Designing a minibinder against a bacterial putative pterin-4-alpha-carbinolamine dehydratase

A helical arginine, with a histidine nearby and acidic and basic side chains around it, marked the site on this bacterial protein, a putative pterin-4-alpha-carbinolamine dehydratase. Structures and outcomes were all computed, with binding judged from predicted complexes rather than measured.

Target: MSKLSESEVAELLTALTDWELDPESGAIVRHLEFPTFADAIQFVNRVAQDADDHDHHPDIDIRYRRLKVALISHDVGGLTKRDSRMARLIDEQVRRSGM

Starting binder, 94 residues: SRKEIKKRLMNKLEKFYNKVQESVKEGVSPFRIALMIEDFLDVAEDLLEDHIDKEELKKDYEELENLVEAGKLEEALKKLEEVYKKIVEVYRNQ

Co-folded model of the target and the binder:
Amino acid sequence: MSKLSESEVAELLTALTDWELDPESGAIVRHLEFPTFADAIQFVNRVAQDADDHDHHPDIDIRYRRLKVALISHDVGGLTKRDSRMARLIDEQVRRSGM
Amino acid sequence: SRKEIKKRLMNKLEKFYNKVQESVKEGVSPFRIALMIEDFLDVAEDLLEDHIDKEELKKDYEELENLVEAGKLEEALKKLEEVYKKIVEVYRNQ
């Protein structure tokens, strides 16, 4: 799986408008906040199932009802199409949560 | 080793193949089915790295994508099975 070029990353971010590039890590990051802690955990569990199904796992930081979700392909040290696909799945999970 | 890497890729291919089959049965959305098929084809491309079948695989992907977009999920499964069997045959001949 090939690391995306700078132009491919720019194109990816135009489609993933709720994600931002972290210039220090090279990951794409989305910040989320839920009405309750239980809602945040349920969301994490749904994302976990998708991650296992697609064999690609985000980094997830949980602070009460706030989440930081980060995607990067550590094996290539950058972003790949797998990150883009998982980001789209996560965006769908956000929509399903009524956010 | 190269042999162990290919074995791992073949196991992953089978896992993704089975997941698509199960997901269609469970009524998973075409959007998600398409992404699962992309995962399968990425593994397939890695397995065929040493063989010049990438143009055929690209055509297979386009047919699969068209079938899923048209909601023809059973036809997409039949096509995916054809692709899977071709890859298994290539793997066994190594």

That arginine, target R85, met L35, E38, D39 and D42 on the binder's second helix, while the histidine, target H54, met binder F16, M36 and D39. Each design was compared with its parent, the best so far; every swap below is in the binder.

The R8E + N11K + D39E design was predicted to be the weaker binder. On helix 2, E39 kept the aspartate's hydrogen bond to target H54 and salt bridge to R85, and also lay against R85. The other swaps, on helix 1, made no steady contact before or after. The contacts did not explain the loss.

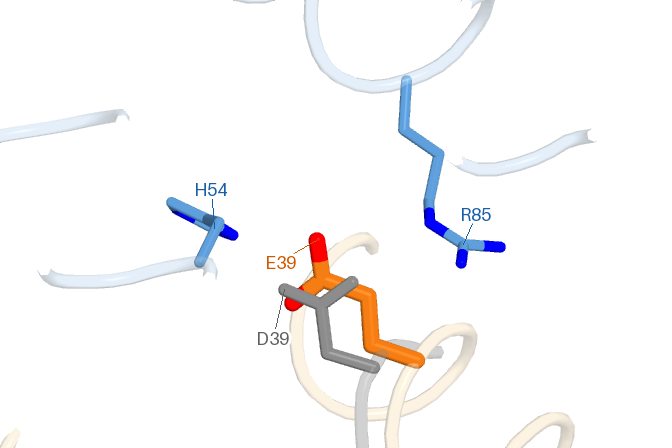
D39E beside target H54 and R85, with the old side chain gray, the new one orange and target residues blue. Each close-up shows one of several predicted models, with close polar atoms joined by dashes; some don't hold up in repeat predictions, and the text doesn't count them.

R32→D was computed to lower affinity sharply. On helix 2, the arginine had bridged target D50 and E92 and rested against L89, though close to the like-charged R96. With aspartate, no reliable complex emerged. Losing those bridges may have been more than this parent could tolerate.

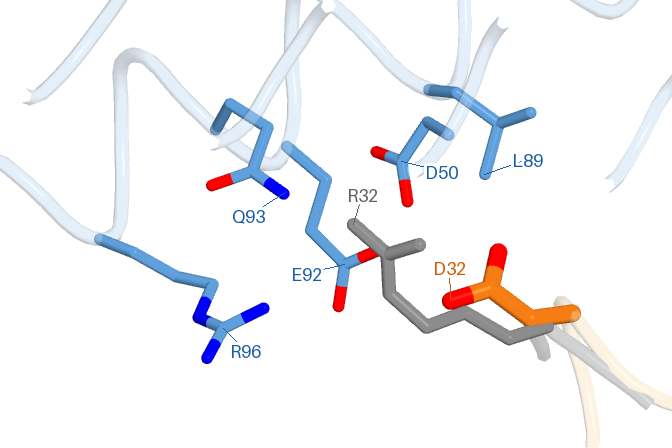
R32D laid onto the parent's pose, with target D50, L89, E92, Q93 and R96.

With D50→G, predicted binding strength persisted. This binder loop position had no lasting target contact as either residue, though binder D46 gained a hydrogen bond to the backbone of target M1.

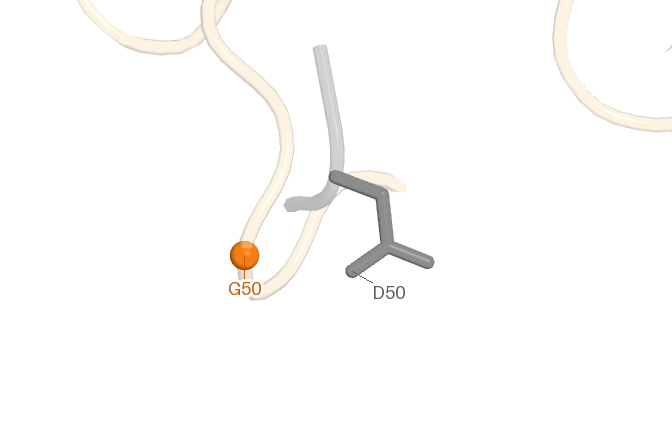
D50G, with no target residue close enough to draw.

Bearing K19→D + R32→N + E38→R, the binder was predicted to bind far less strongly, and could not be placed reliably. The swaps removed the partners of target D53, D50, E92 and R85. Reversing the charges at 19, on helix 1, and 38 probably turned attraction into repulsion, but no swap was isolated.

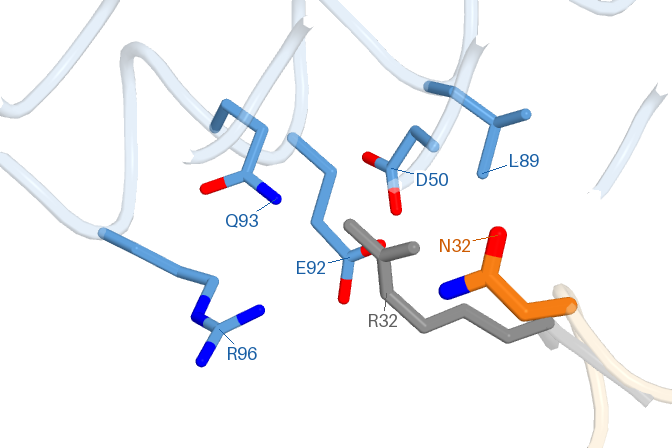
R32N laid onto the parent's pose, with target D50, L89, E92, Q93 and R96.

Taking on M36→T + D42→E + D46→F, all on helix 2, left modelled binding about the same. T36 only grazed target H54, where methionine had nestled. E42 kept the bridge to R85 and leaned on R82 instead of M1, while F46 lost the aspartate's marginal contacts. Keeping an acid at 42 may have cushioned the changes.

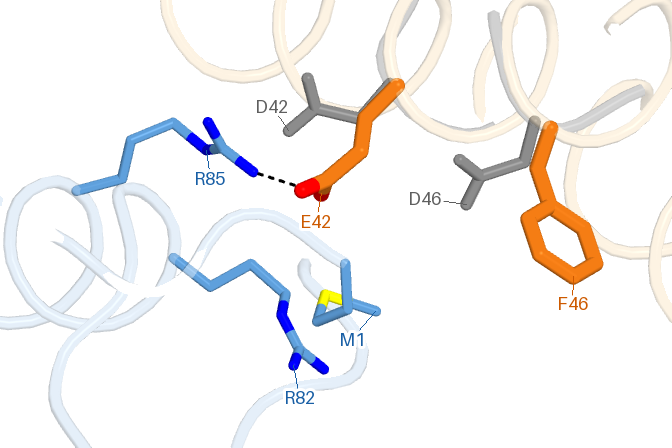
D42E and D46F with target M1, R82 and R85.

With M36→L + D39→E + E55→K, the predicted interaction benefited, and this became the parent. Leucine took over methionine's contact with target H54, and E39 again lay along R85 while keeping its polar bonds. Position 55, on helix 3, stayed off the interface. Since D39→E had also appeared in a weaker design, the gain could be credited only to the set.

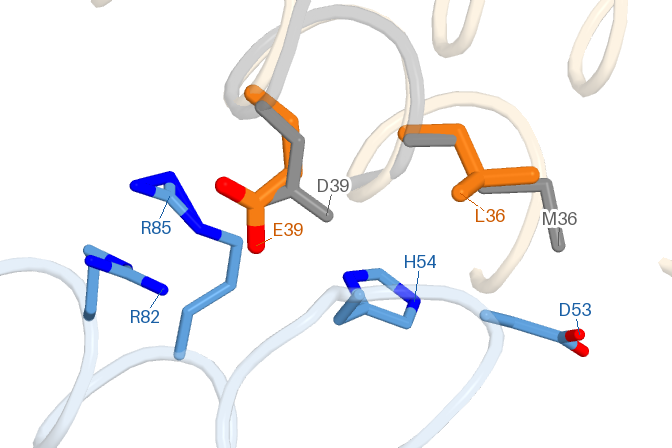
D39E and M36L with target D53, H54, R82 and R85.

The R32→E design was predicted to be neither stronger nor weaker. Glutamate gave up the bridges to target D50 and E92 and sat near D50's like charge, but paired with R96. Binder S29 also hydrogen-bonded to R96, and L36 reached target D53. Gains and losses apparently balanced.

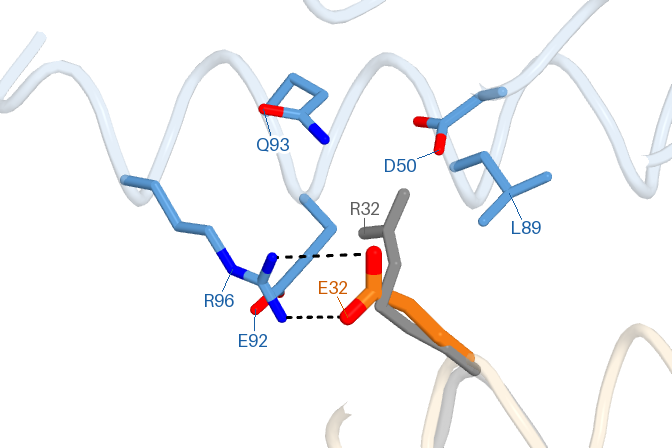
R32E with target D50, L89, E92, Q93 and R96.

K15→G was computed to preserve affinity. This helix 1 lysine had only brushed target D52 and D55, so there was presumably little to lose when glycine touched neither.

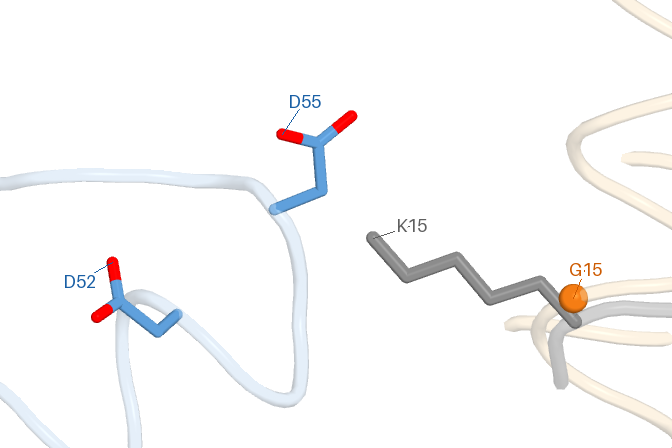
K15G with target D52 and D55.

For R32→L + L36→R + E39→M, predicted binding shrank greatly, and no dependable pose remained. Positions 32 and 39 lost the charges behind their salt bridges, while a long cation replaced the leucine against target H54. Any of these could have contributed.

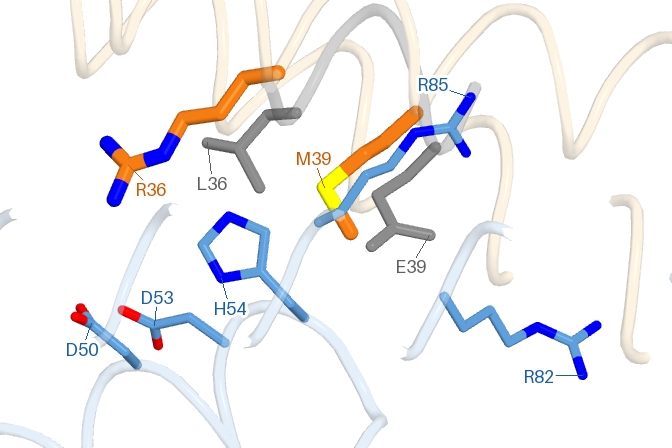
E39M and L36R with target D50, D53, H54, R82 and R85.

Carrying F16→Y + F31→L + E38→W, the binder was expected to bind much less strongly. On helix 1, Y16 hydrogen-bonded to the backbone of target H54, where phenylalanine had made a packing contact. On helix 2, L31 scarcely reached the R88, L89 and E92 surface that F31 had covered, and W38 forfeited salt bridges to R85 and R88. Those losses likely outweighed the new bond.

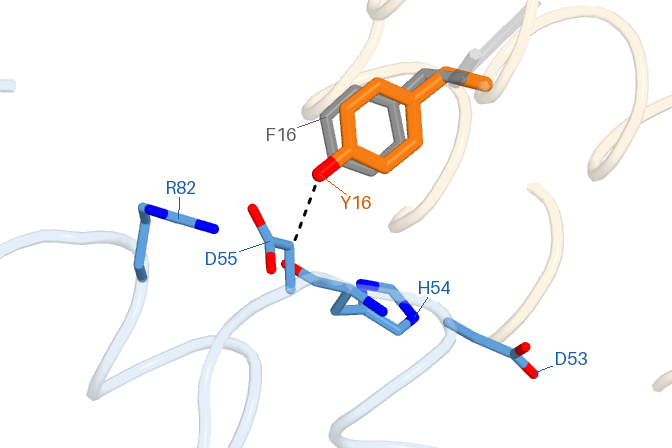
F16Y with target D53, H54, D55 and R82.

Adopting K15→E + F31→M + E39→Q brought a large predicted loss. Q39 still hydrogen-bonded to target H54 but, being neutral, could not form the salt bridge to R85. M31 retained only E92 from the ring's footprint, E15 made no steady contact, and binder K19 lost its bridge to target D53. Hydrogen bonding seemed a poor substitute for the lost charge pairs and packing.

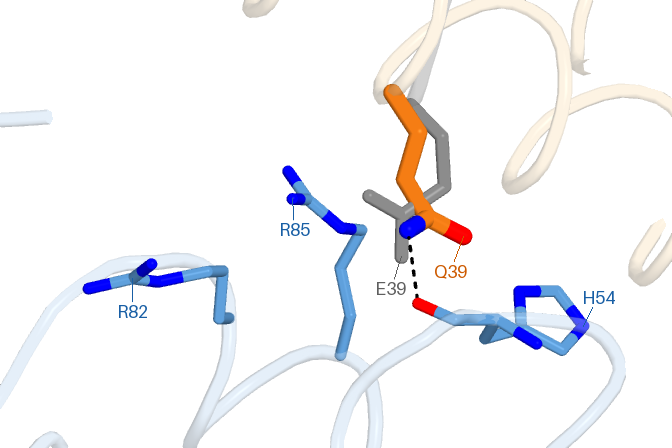
E39Q with target H54, R82 and R85.

When R32→D was tried on this parent, the modelled interaction benefited, and the swap was carried forward. Aspartate exchanged the bridges to target D50 and E92 for one to R96, formerly a repulsive neighbour. Binder S29 bonded to R96 too, L35 reached target R88, and L36 reached D53. The same swap had fared badly before L36, E39 and K55 arrived, so its value depended on the background. Why it outdid glutamate was unclear, though a shorter side chain may have allowed closer seating.

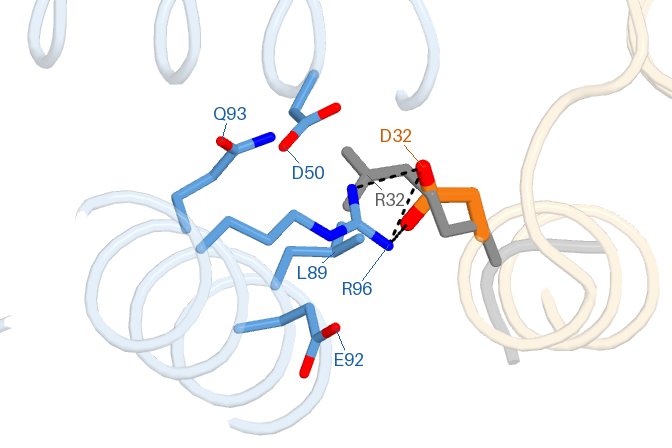
R32D with target D50, L89, E92, Q93 and R96.

The K12→E + F16→A + L36→K design was predicted to be much the weaker binder. Alanine abandoned target H54, and E12, on helix 1, lost a faint contact with D55. K36 stayed against H54 and bridged D53, but binder K19 lost its own bridge to D53, as did D32 to R96. The new pair apparently could not repay all that.

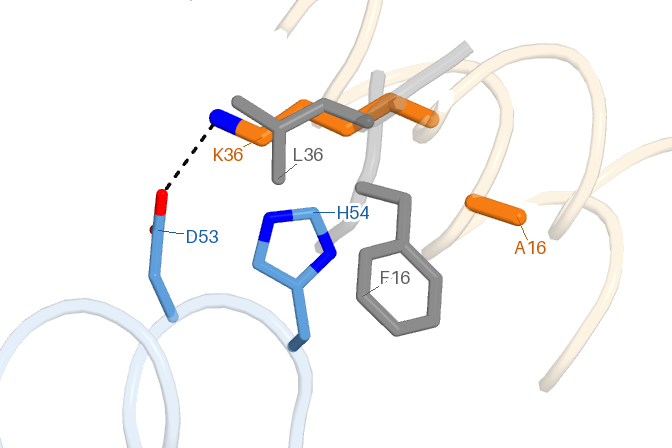
L36K and F16A with target D53 and H54.

K15→F + Q21→M + F40→V came out as affinity-preserving in the prediction. F15 merely skimmed target D52, D53 and D55, while positions 21 and 40, on helices 1 and 2, never engaged the target. An acidic rim probably offered an aromatic ring little.

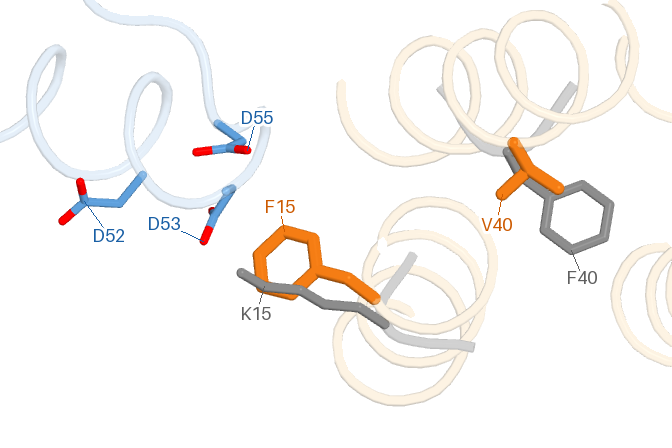
K15F and F40V with target D52, D53 and D55.

For S29→F + F31→V + L35→F, computed binding strength fell steeply. In the loop before helix 2, F29 rested on target R96 but could not supply serine's hydrogen bond. V31 largely withdrew from L89 and E92, while F35 kept leucine's partners, R85, R88 and L89. The lost bond and smaller residue at 31 were plausible causes.

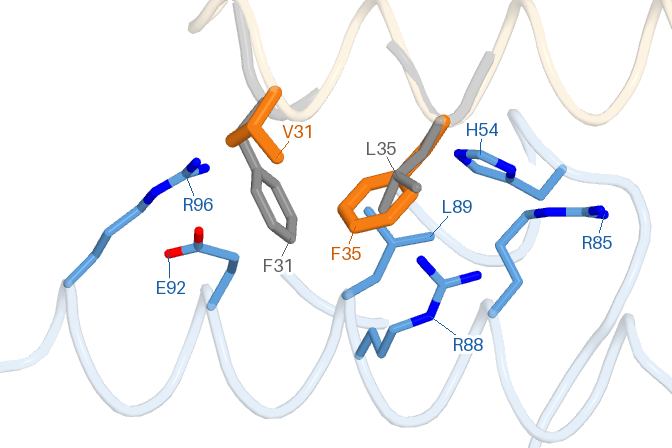
L35F and F31V with target H54, R85, R88, L89, E92 and R96.

Bearing S29→R + L35→T + E39→N, the binder was predicted to bind far more weakly, with no trustworthy pose. Arginine replaced the hydrogen-bond partner of target R96 with a like charge, threonine offered L89 less nonpolar surface, and asparagine removed a charge facing R85. Their separate costs were unknown.

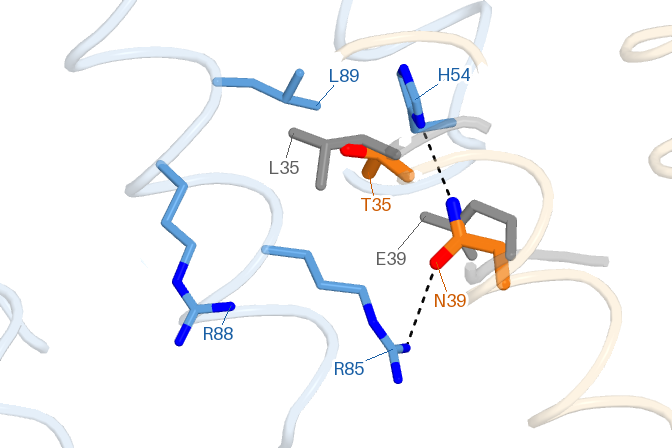
L35T and E39N with target H54, R85, R88 and L89.

Taking on F31→V + L35→V + E39→I meant a heavy modelled loss, again without a settled complex. Both residues covering target L89 became smaller, and isoleucine could neither hydrogen-bond to H54 nor pair with R85. Presumably too little of helix 2's grip survived.

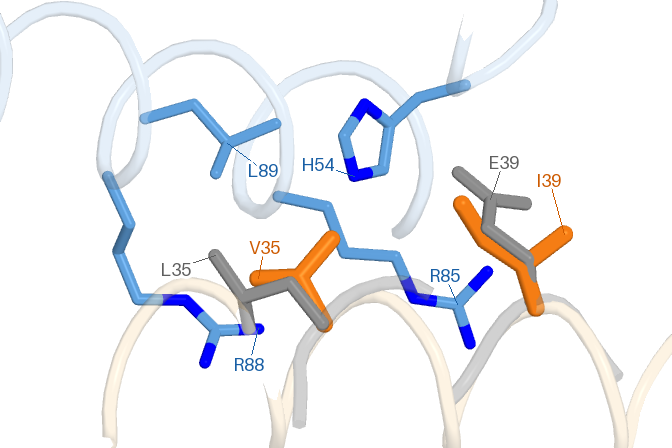
L35V and E39I with target H54, R85, R88 and L89.

With V28→K + K85→N, the predicted interaction benefited, and both swaps were kept. Neither binder position, in the loop before helix 2 and on helix 4 respectively, touched the target steadily before or after. The only new feature was binder D32 lying near target D50, a like charge, so contacts did not explain the gain.

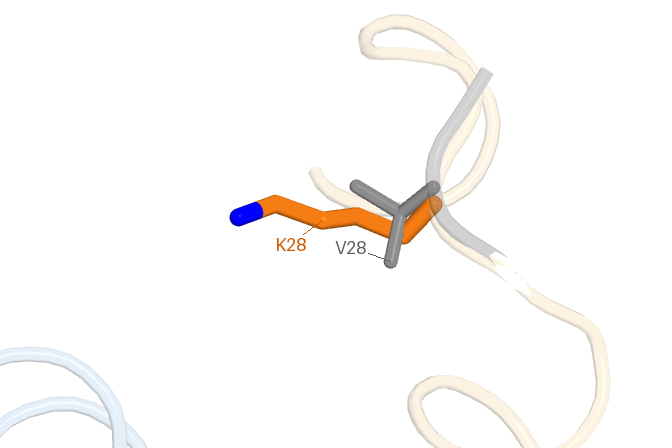
V28K, with no target residue close enough to draw.

The V43→S + E65→K design was predicted to bind about as well as its parent. These positions, on helices 2 and 3, stayed clear of the target, consistent with that result.

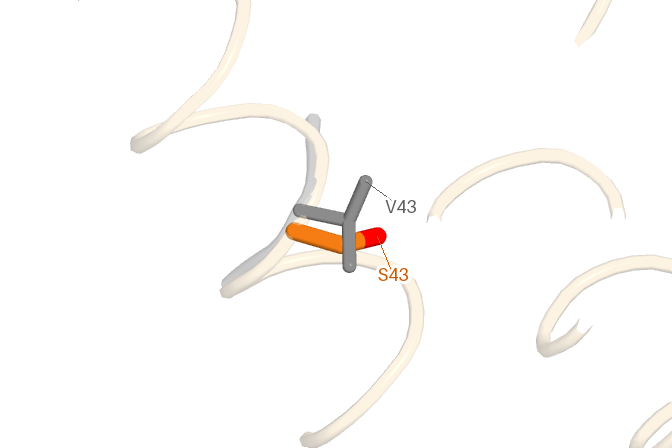
V43S, with no target residue close enough to draw.

The best design overall therefore carried V28→K + R32→D + M36→L + D39→E + E55→K + K85→N. Its interface was modelled with confidence, and it was predicted to bind far better than the start.

Final binder: SRKEIKKRLMNKLEKFYNKVQESVKEGKSPFDIALLIEEFLDVAEDLLEDHIDKKELKKDYEELENLVEAGKLEEALKKLEEVYNKIVEVYRNQ

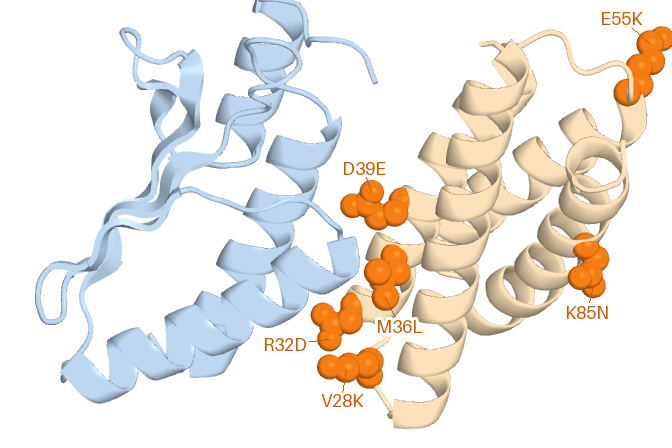
The whole final complex, target pale blue and binder pale orange, with side chains that differ from the start as orange spheres.

The predictions favored an acidic stripe along helix 2, with binder E38, E39, D42 and E45 facing target K81, R82, R85 and R88, and E39 also hydrogen-bonding to H54. Beside it they favored nonpolar packing, with binder F31 and L35 over target L89, and F16 and L36 against H54. At the edges, binder K19 paired with target D53, while S29 and D32 held R96, although aspartate at 32 paid off only in the later background.

They disfavored designs that removed the acid at 38 or 39, replaced F16 or F31, shrank L35, or put a cation at 36. Those swaps always came in groups, so each warning is an inference. Binder positions 15, 46 and 50 appeared tolerant, and swaps away from the interface could still shift predicted binding.